# Tuning a nanobody against tropinone reductase I

The target is tropinone reductase I from Pentapetalae.

Target sequence: MAQEGNGNSSRCSSHNGDNGNRWSLQGMTALVTGGTKGIGHAVVEELARLGATVYTCSRNEAEINECLKDWKSKGFRVAGSACDVSSKSEREKLMFAVSSVFHGKLNILVSLTRP

Starting nanobody, numbered sequentially along the chain: QVQLQESGGGLVQPGGSLRLSCAASGSISNILISGWYRQTPGNQRELVATIDVFGNEKYADSLKGRFTISRENAENTVYLQMNSLKPEDTAIYYCKYHIILGRVDPYDYWGQGTQVTVSS

Predicted starting complex, target first:
Amino acid sequence: MAQEGNGNSSRCSSHNGDNGNRWSLQGMTALVTGGTKGIGHAVVEELARLGATVYTCSRNEAEINECLKDWKSKGFRVAGSACDVSSKSEREKLMFAVSSVFHGKLNILVSLTRP
Amino acid sequence: QVQLQESGGGLVQPGGSLRLSCAASGSISNILISGWYRQTPGNQRELVATIDVFGNEKYADSLKGRFTISRENAENTVYLQMNSLKPEDTAIYYCKYHIILGRVDPYDYWGQGTQVTVSS
């Protein structure tokens, strides 16, 4: 979902500050569970590409760490940690971490479960 | 276990500058927030500055833009550049890391503190 701000899209002489920052998800915070594979991975990347700040998780610690390294190299604003979302205890710890970095403000939640 | 190594404190004249550093080592999965606090005798530790995993910086209002926090991700190191130092900046400065240790567990870790003394 994209919202155009006061931007006019000009490829020649436009202000650098308008390109992708003002009419996108800039300033939005997101949590995507299961973001290291498949649809979750695509959702994380698209939200980040649109300017959102994204926290994500995966059961597999090695996968999440590898994805985070890759996303950092692409300039995406993504953080994450391991989490088995079927565990209530781990979900609570995840939400504590998310609340810490987003200062209690979560705009978008994408909760992916197994098909 | 996480270990924090602080350095850069010392004695400086008013108006001078110091750069503090704090390197984190150990089995760290993720650093969510890092920062600096300071404490004078008889008082509680007070926030100086933080930087989060996304790069957002926060400063105590009383510092009037004299201090700058930054980090080096490759070495898990956070820095505090302190300029225009005043005698009231004399304190023990502590770094603090809010991390995910192991798989899922959030923890706060504090450094041992480094003394900064500003005197004529």

Every structure and outcome here is a computed prediction rather than a measurement.

## Charged contacts and their neighbours

The first candidate combines V53M in CDR2 with R103W in CDR3. The binder's V53 rests on target A79, while its R103 hydrogen-bonds to the backbone of target R59, lies against A82 and forms a salt bridge with E90. The pair is expected to reduce affinity sharply. No reliable binding pose emerges, so the damage cannot be assigned to either mutation, and the starting design remains the incumbent.

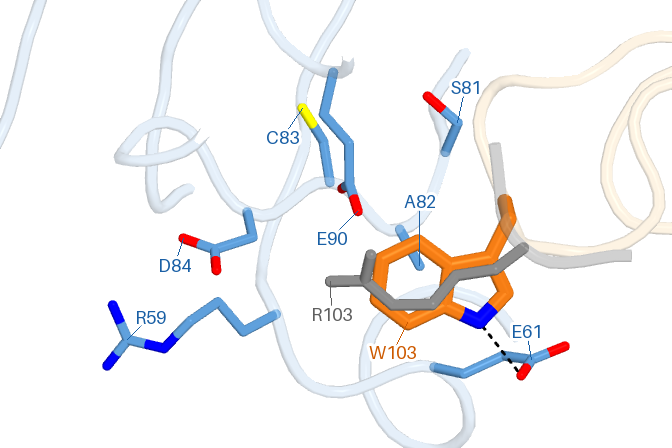
R103W near target R59, A82 and E90, with the old side chain in gray, the new one in orange and target residues in blue. Dashes in these pictures mark polar contacts in a single prediction; a bond that most other predictions lack is treated as absent in the text.

Next comes N56D, at a CDR2 asparagine that hydrogen-bonds to target R77. This mutation is expected to enhance affinity, and the candidate becomes the incumbent. D56 now forms a salt bridge with R77, although binder F54 loses its contact with target V54. Aspartate has nearly the same shape as asparagine, so the gain probably comes from adding a complementary charge where the geometry already fits.

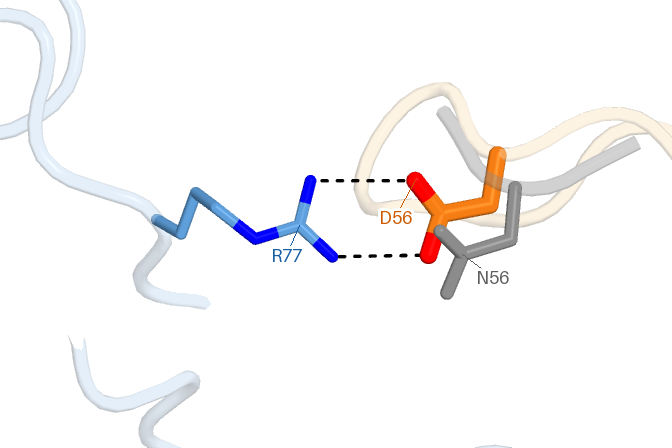
N56D beside target R77.

In CDR1, S29R replaces a serine that only grazes target E61 in the incumbent. Predicted affinity is essentially unchanged, so S29 stays. The arginine does form a salt bridge with E61, but the attraction may only just repay the cost of stripping water from both charges and immobilizing a long side chain.

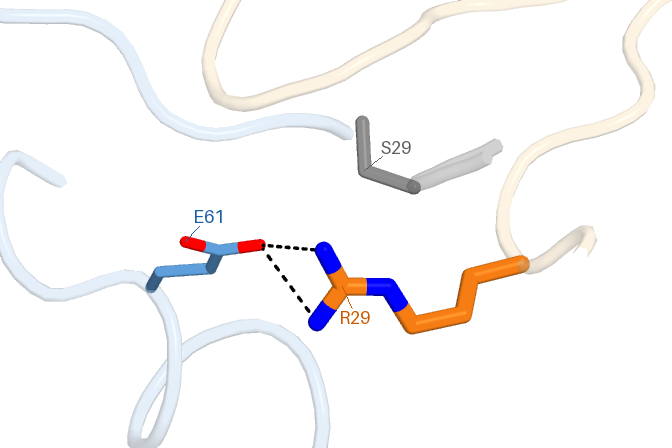
S29R beside target E61.

V53M now appears alone, changing the valine that sits on target A79. A large reduction in affinity is expected. Methionine keeps A79 and also reaches target V101, so extra contact is no guarantee of a better fit. A short, branched side chain plausibly suits the space beside this target strand better than a long, flexible one.

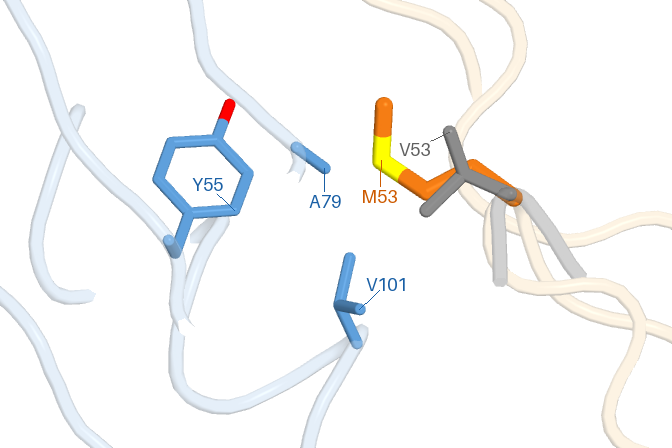
V53M with target Y55, A79 and V101.

R103F puts an aromatic ring in place of the binder arginine that engages target R59, A82 and E90. The swap is expected to reduce affinity. Phenylalanine keeps none of those contacts and merely brushes target K93. Its side chain can neither donate a hydrogen bond nor pair with a carboxylate, and it apparently finds little packing to compensate.

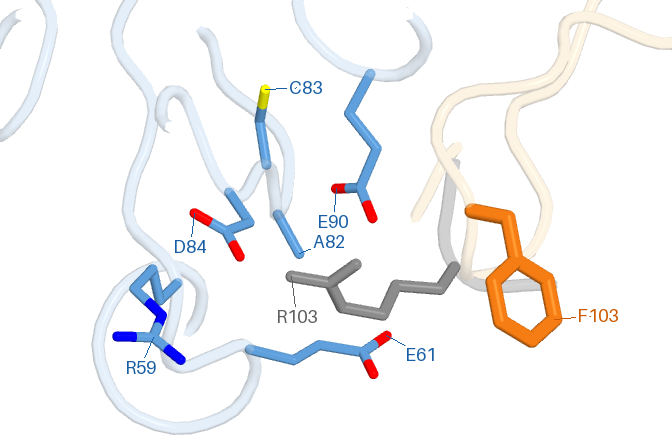
R103F near target R59, A82 and E90.

## The CDR loops along the target's strands and helix

The next candidate carries F54E, R103P and D105W. Binder F54 lies against target T53, R77, V78, A79, V101 and F102, binder R103 holds target R59, A82 and E90, and binder D105 pairs with target K93. Together the mutations are expected to reduce affinity severely. The complex cannot be modelled with confidence. Putting a charge on a largely nonpolar patch while removing salt bridges is a likely cause, though the individual effects are unresolved.

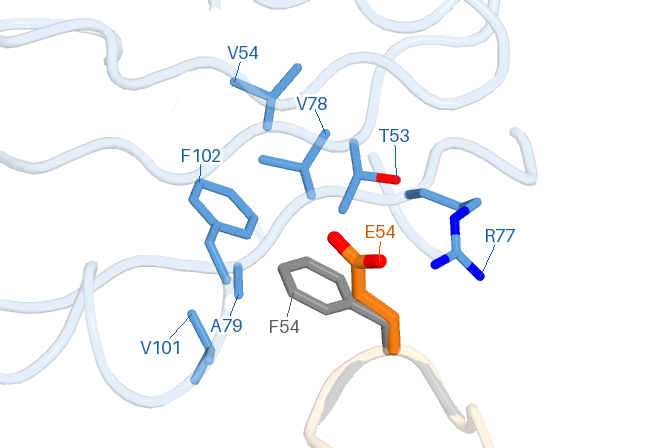
F54E, with the variant laid onto the earlier design's pose, among target T53, R77, A79, V101 and F102.

S29Y and D56L change the binder serine at the fringe of target E61 and the aspartate paired with target R77. Expected affinity falls steeply. Y29 settles against target N65, while L56 finds no lasting partner. Losing the R77 salt bridge is a reasonable explanation given the N56D result, but the tyrosine may contribute too.

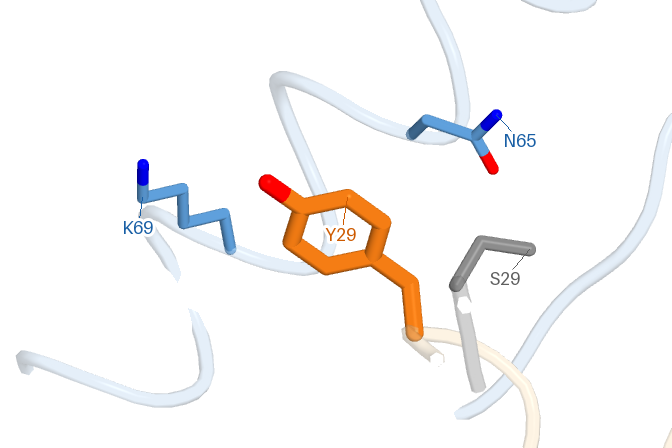
S29Y near target N65 and K69, with the old binder laid onto the new pose.

V53L enlarges the binder residue on target A79, and G102V adds a side chain to a CDR3 glycine that scarcely reaches target E61. This combination is expected to reduce affinity greatly. L53 keeps A79, V102 meets target C83, E90, K93 and L94, and binder I100 gains target A97. However, the hydrogen bonds from binder N30 to the target G80 backbone and from binder H98 to target S100 disappear, as does binder V104's contact with K93. The added bulk may shift the nanobody away from its established interactions.

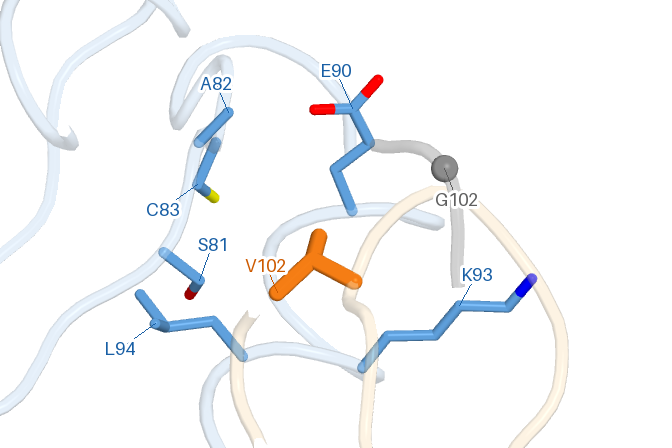
G102V near target C83, E90, K93 and L94, with the old binder laid onto the new pose.

L32I reshapes the CDR1 leucine resting on target A97 and V101, and D56A trims away the partner of target R77. The prediction is a major loss of affinity, with no dependable pose to inspect. Alanine cannot make the salt bridge, and isoleucine branches closer to the backbone than leucine, so either mutation could be responsible.

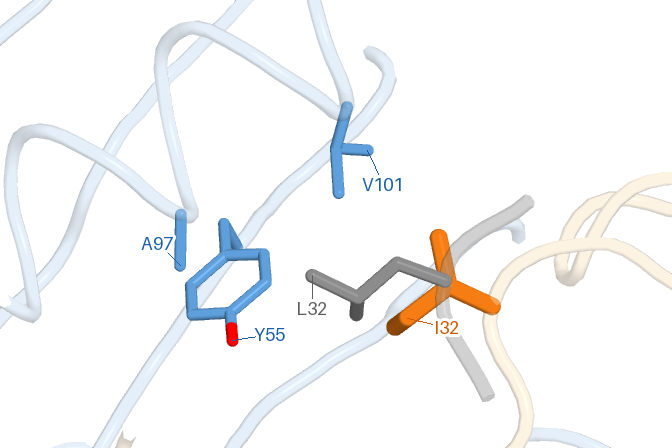
L32I with target Y55, A97 and V101.

Another candidate brings together D52K, F54N and R103Y. Binder D52 only skims target V101, F54 covers the patch around target V78 and A79, and R103 bridges to target E90. Affinity is expected to drop heavily here too, and no convincing arrangement of the complex is found. Like the earlier triple mutant, this one makes position 54 polar and removes R103, which suggests that these contacts matter without separating their roles.

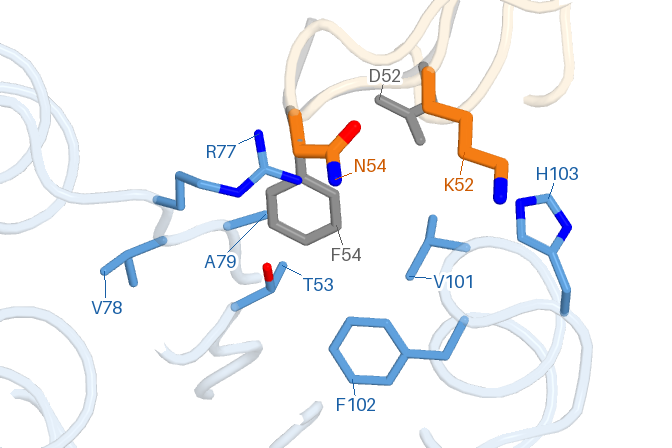
F54N and D52K, with the variant laid onto the earlier design's pose, near target R77, A79, V101 and H103.

## Around the target's F96 to H103 segment

D52N, H98V and D108A arrive together. In the incumbent, D52 is marginally in touch with target V101, H98 lies against target S100 and hydrogen-bonds to it, and D108 has no consistent target contact. The trio is expected to enhance affinity, and all three mutations join D56 in the new incumbent.

N52 hydrogen-bonds to the backbone of target V101, and V98 leans on target F96. Binder I33 picks up target S100 and H103, and binder V104 gains target A82, while binder V53 and F54 ease away from target A79 and F102, respectively. An amide can donate a hydrogen bond to a backbone carbonyl where a carboxylate cannot, and valine offers a nonpolar surface to an aromatic ring. Both could help, as could removing negative charge, but no single mutation can claim the gain.

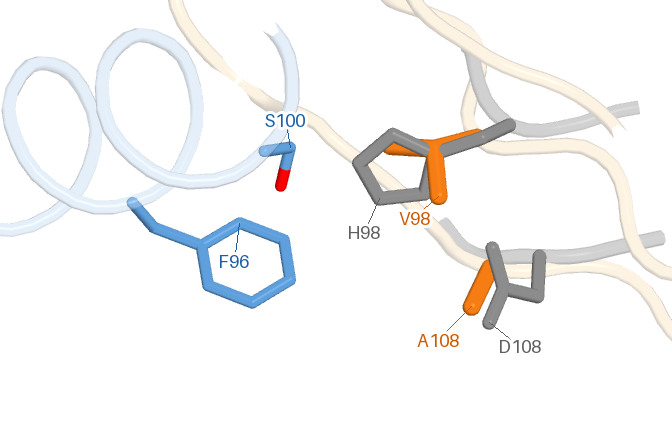
H98V and D108A, shown with target F96 and S100.

F54M and D56P alter the binder ring that covers target T53, R77, V78, A79 and V101, along with the aspartate paired with R77. They are expected to reduce affinity substantially. Methionine keeps most of the patch, trading target V101 for F102, and proline touches R77 with no charge to offer. Binder R103 gains target E61, but binder I33 loses target H103 and binder V104 loses target C83 and E90. The missing ring, the missing salt bridge and proline's constraint on the loop are all plausible contributors.

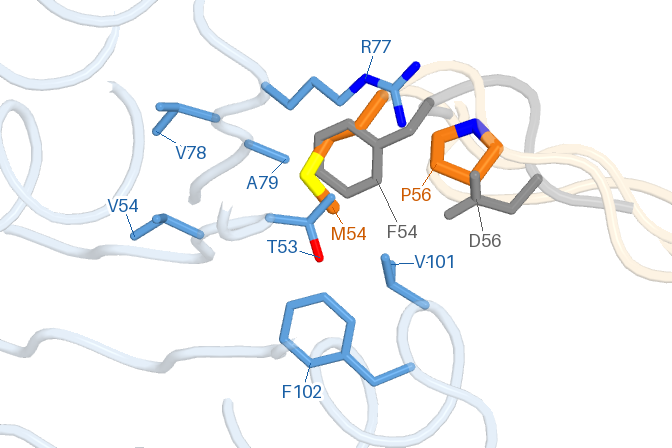
F54M and D56P against target T53, R77, V78, A79, V101 and F102.

The following candidate has N30Q, L32I and D105L. By now binder N30 has no stable contact, while L32 spans target A97 and V101 and D105 forms its salt bridge with target K93. Reduced affinity is expected. Q30 hydrogen-bonds to the target G80 backbone, but I32 retains only V101, L105 touches K93 without pairing with its charge, and binder V104 leaves target C83 and E90. The losses along the helix seem to outweigh the new bond.

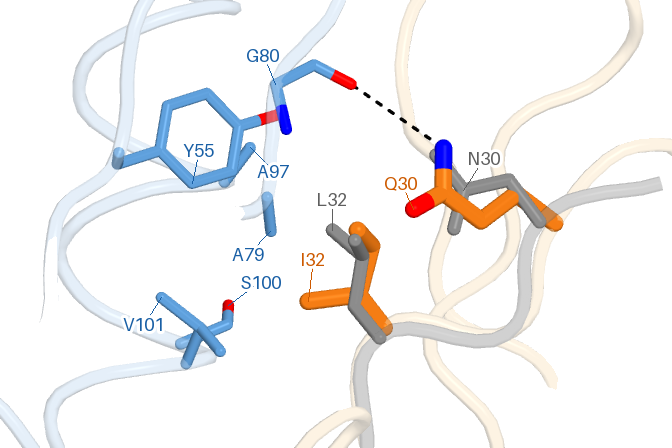
L32I and N30Q near target Y55, G80, A97 and V101.

I33V, R103Q and P106R span CDR1 and CDR3. Binder I33 contacts target S100 and H103, R103 engages target R59, A82 and E90, and P106 sits on target K93, F96 and A97. Affinity is expected to stay about level, and the incumbent is kept. V33 touches target S100 and V101, while neither Q103 nor R106 holds a steady contact, and binder V104 loses target A82, C83 and E90. New packing of binder L32 against target Y55, and of binder I100 against target K93 and A97, may compensate. R103 therefore appears replaceable in at least one context.

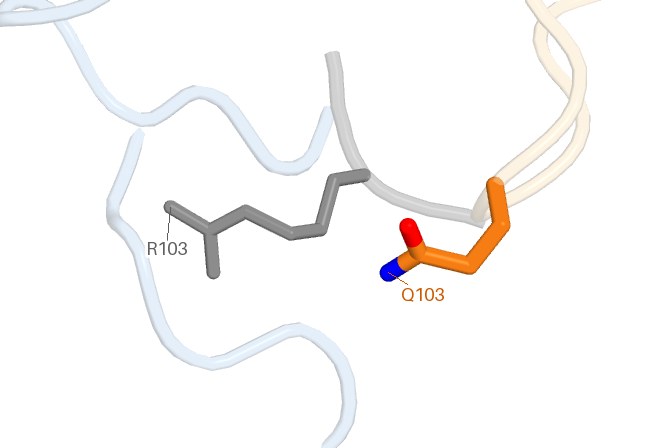
R103Q, with the old binder laid onto the new pose and no target residue close enough to be drawn.

L32F alone enlarges the binder leucine on target A97 and V101. It is expected to reduce affinity by a wide margin. The ring keeps both contacts and adds target Y55, and binder N52 gains target H103. Meanwhile, binder V104 loses target E90 and binder P106 loses A97. One reading is that the ring is too bulky for this site and disturbs the way CDR3 meets the helix.

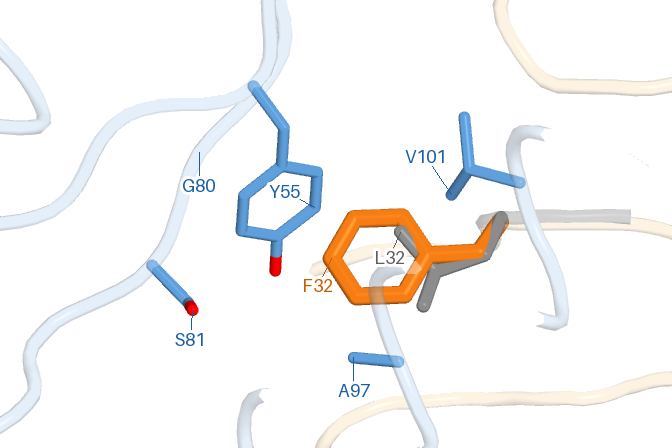
L32F among target Y55, G80, S81, A97 and V101.

## The K93 to A97 helix face and the A79 strand

N30A shortens a binder residue with no persistent contact, and P106Y replaces the proline on target K93, F96 and A97. No appreciable change in affinity is expected, so neither is carried forward. A30 remains unengaged, and Y106 keeps F96 and A97 but not K93. Binder V53 and F54 regain target A79 and F102, while binder I33 and V104 lose target H103 and C83. These exchanges may simply cancel out.

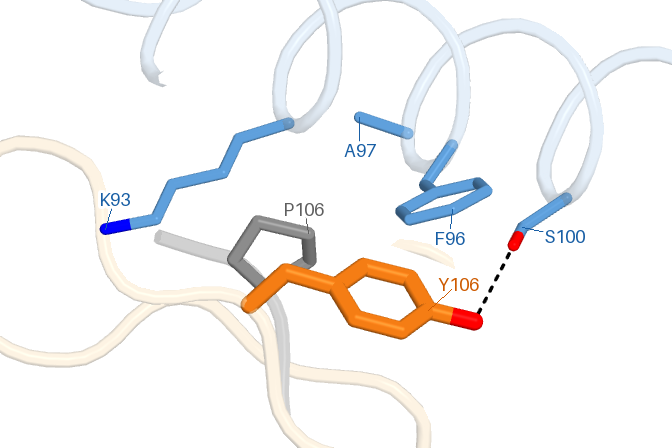
P106Y beside target K93, F96, A97 and S100.

V53D introduces a charge where the incumbent's valine lightly touches target A79 and V101. This mutation is expected to reduce affinity. Aspartate makes only faint contact with A79, and these nonpolar neighbours probably offer it little in return for lost hydration. Taken with the methionine result, this suggests that position 53 prefers something both compact and nonpolar.

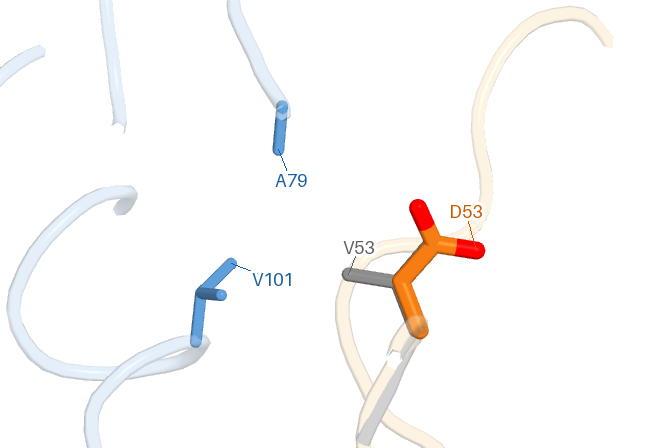
V53D near target A79 and V101.

N30K and P106V change the binder's unengaged CDR1 asparagine and the proline lying on target K93, F96 and A97. Enhanced affinity is expected, making this candidate the incumbent. K30 hydrogen-bonds to the target G80 backbone, and V106 preserves all of proline's helix contacts. Binder V53 and F54 regain target A79 and F102, while binder I33 and V104 lose target H103 and C83. Those same shifts accompany the neutral N30A and P106Y pair, so the lysine's bond or the valine's fit is the likelier source of the gain, although neither is tested alone.

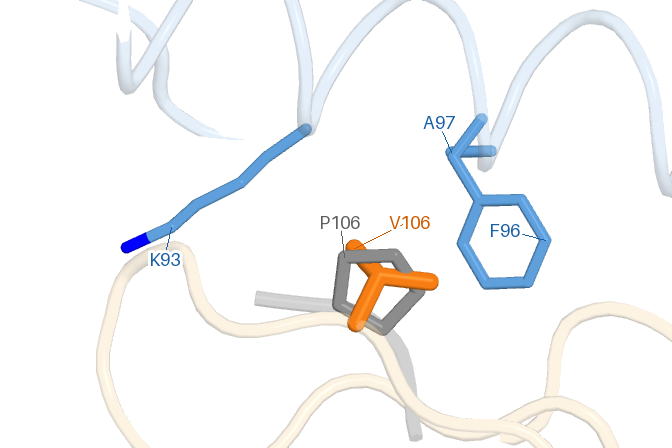
P106V against target K93, F96 and A97.

V106L adds one carbon to the binder valine on target K93, F96 and A97. The mutation is expected to reduce affinity. Leucine keeps F96 and A97 but misses K93, and binder V98 loses its contact with target S100. Since the larger tyrosine is tolerated in an earlier combination, shape seems a better explanation than size alone.

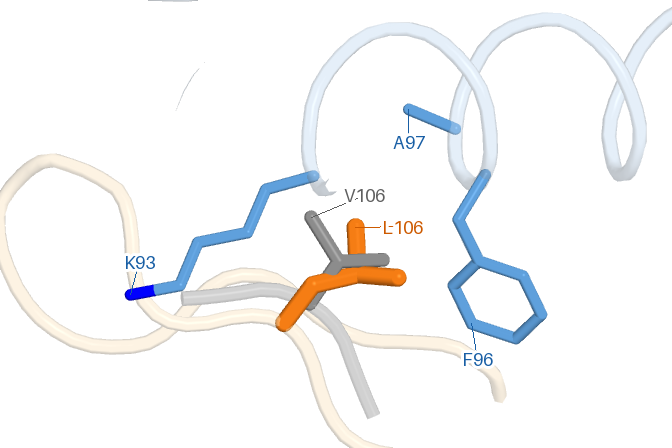
V106L against target K93, F96 and A97.

## The whole interface

The best design overall carries N30K, D52N, N56D, H98V, P106V and D108A. Together these are expected to enhance affinity greatly over the starting nanobody, and the interface is modelled with confidence.

Final sequence: QVQLQESGGGLVQPGGSLRLSCAASGSISKILISGWYRQTPGNQRELVATINVFGDEKYADSLKGRFTISRENAENTVYLQMNSLKPEDTAIYYCKYVIILGRVDVYAYWGQGTQVTVSS

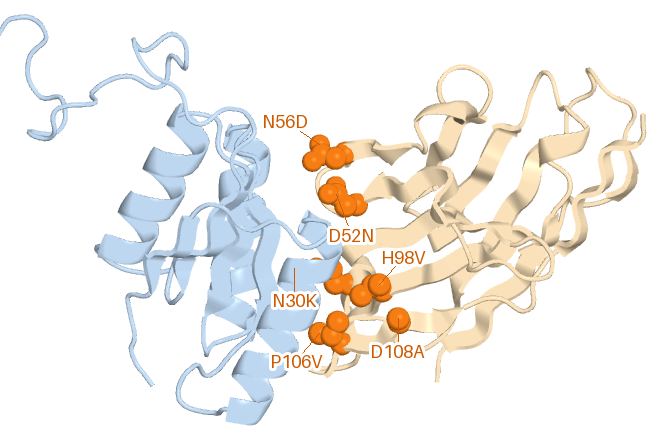
The whole final complex, with the target in pale blue, the binder in pale orange and side chains that differ from the start as orange spheres.

The predictions favor a closely fitted nonpolar core. In CDR2, that means the aromatic F54 across target T53, R77 to A79, V101 and F102, with the compact V53 beside it. Along the target helix, it means aliphatic binder residues: L32 on A97 and V101, I33 on S100, V98 on F96 and S100, and V106 on K93, F96 and A97. Binder V104 extends this packing to target A82 and E90.

Around that core, the predictions favor complementary charges, with binder D56 facing target R77, binder R103 facing target E90, and binder D105 facing target K93. Single mutations support D56 and R103, although one combination does without the arginine at no predicted cost. Hydrogen-bond donors at binder positions 30 and 52, reaching the target backbone at G80 and V101, also belong to the favored design, but their support comes only from combined mutations.

The clearest things to avoid in the binder are an aromatic ring at 32, a longer or acidic side chain at 53, phenylalanine at 103 and leucine in place of valine at 106. Every candidate that replaces F54 or D56 is also predicted to lose much affinity, always alongside other mutations. On this target, the predictions favor side chains that complement their neighbours while leaving the core packing largely in place, and bulk added merely to reach more residues tends to count against a design.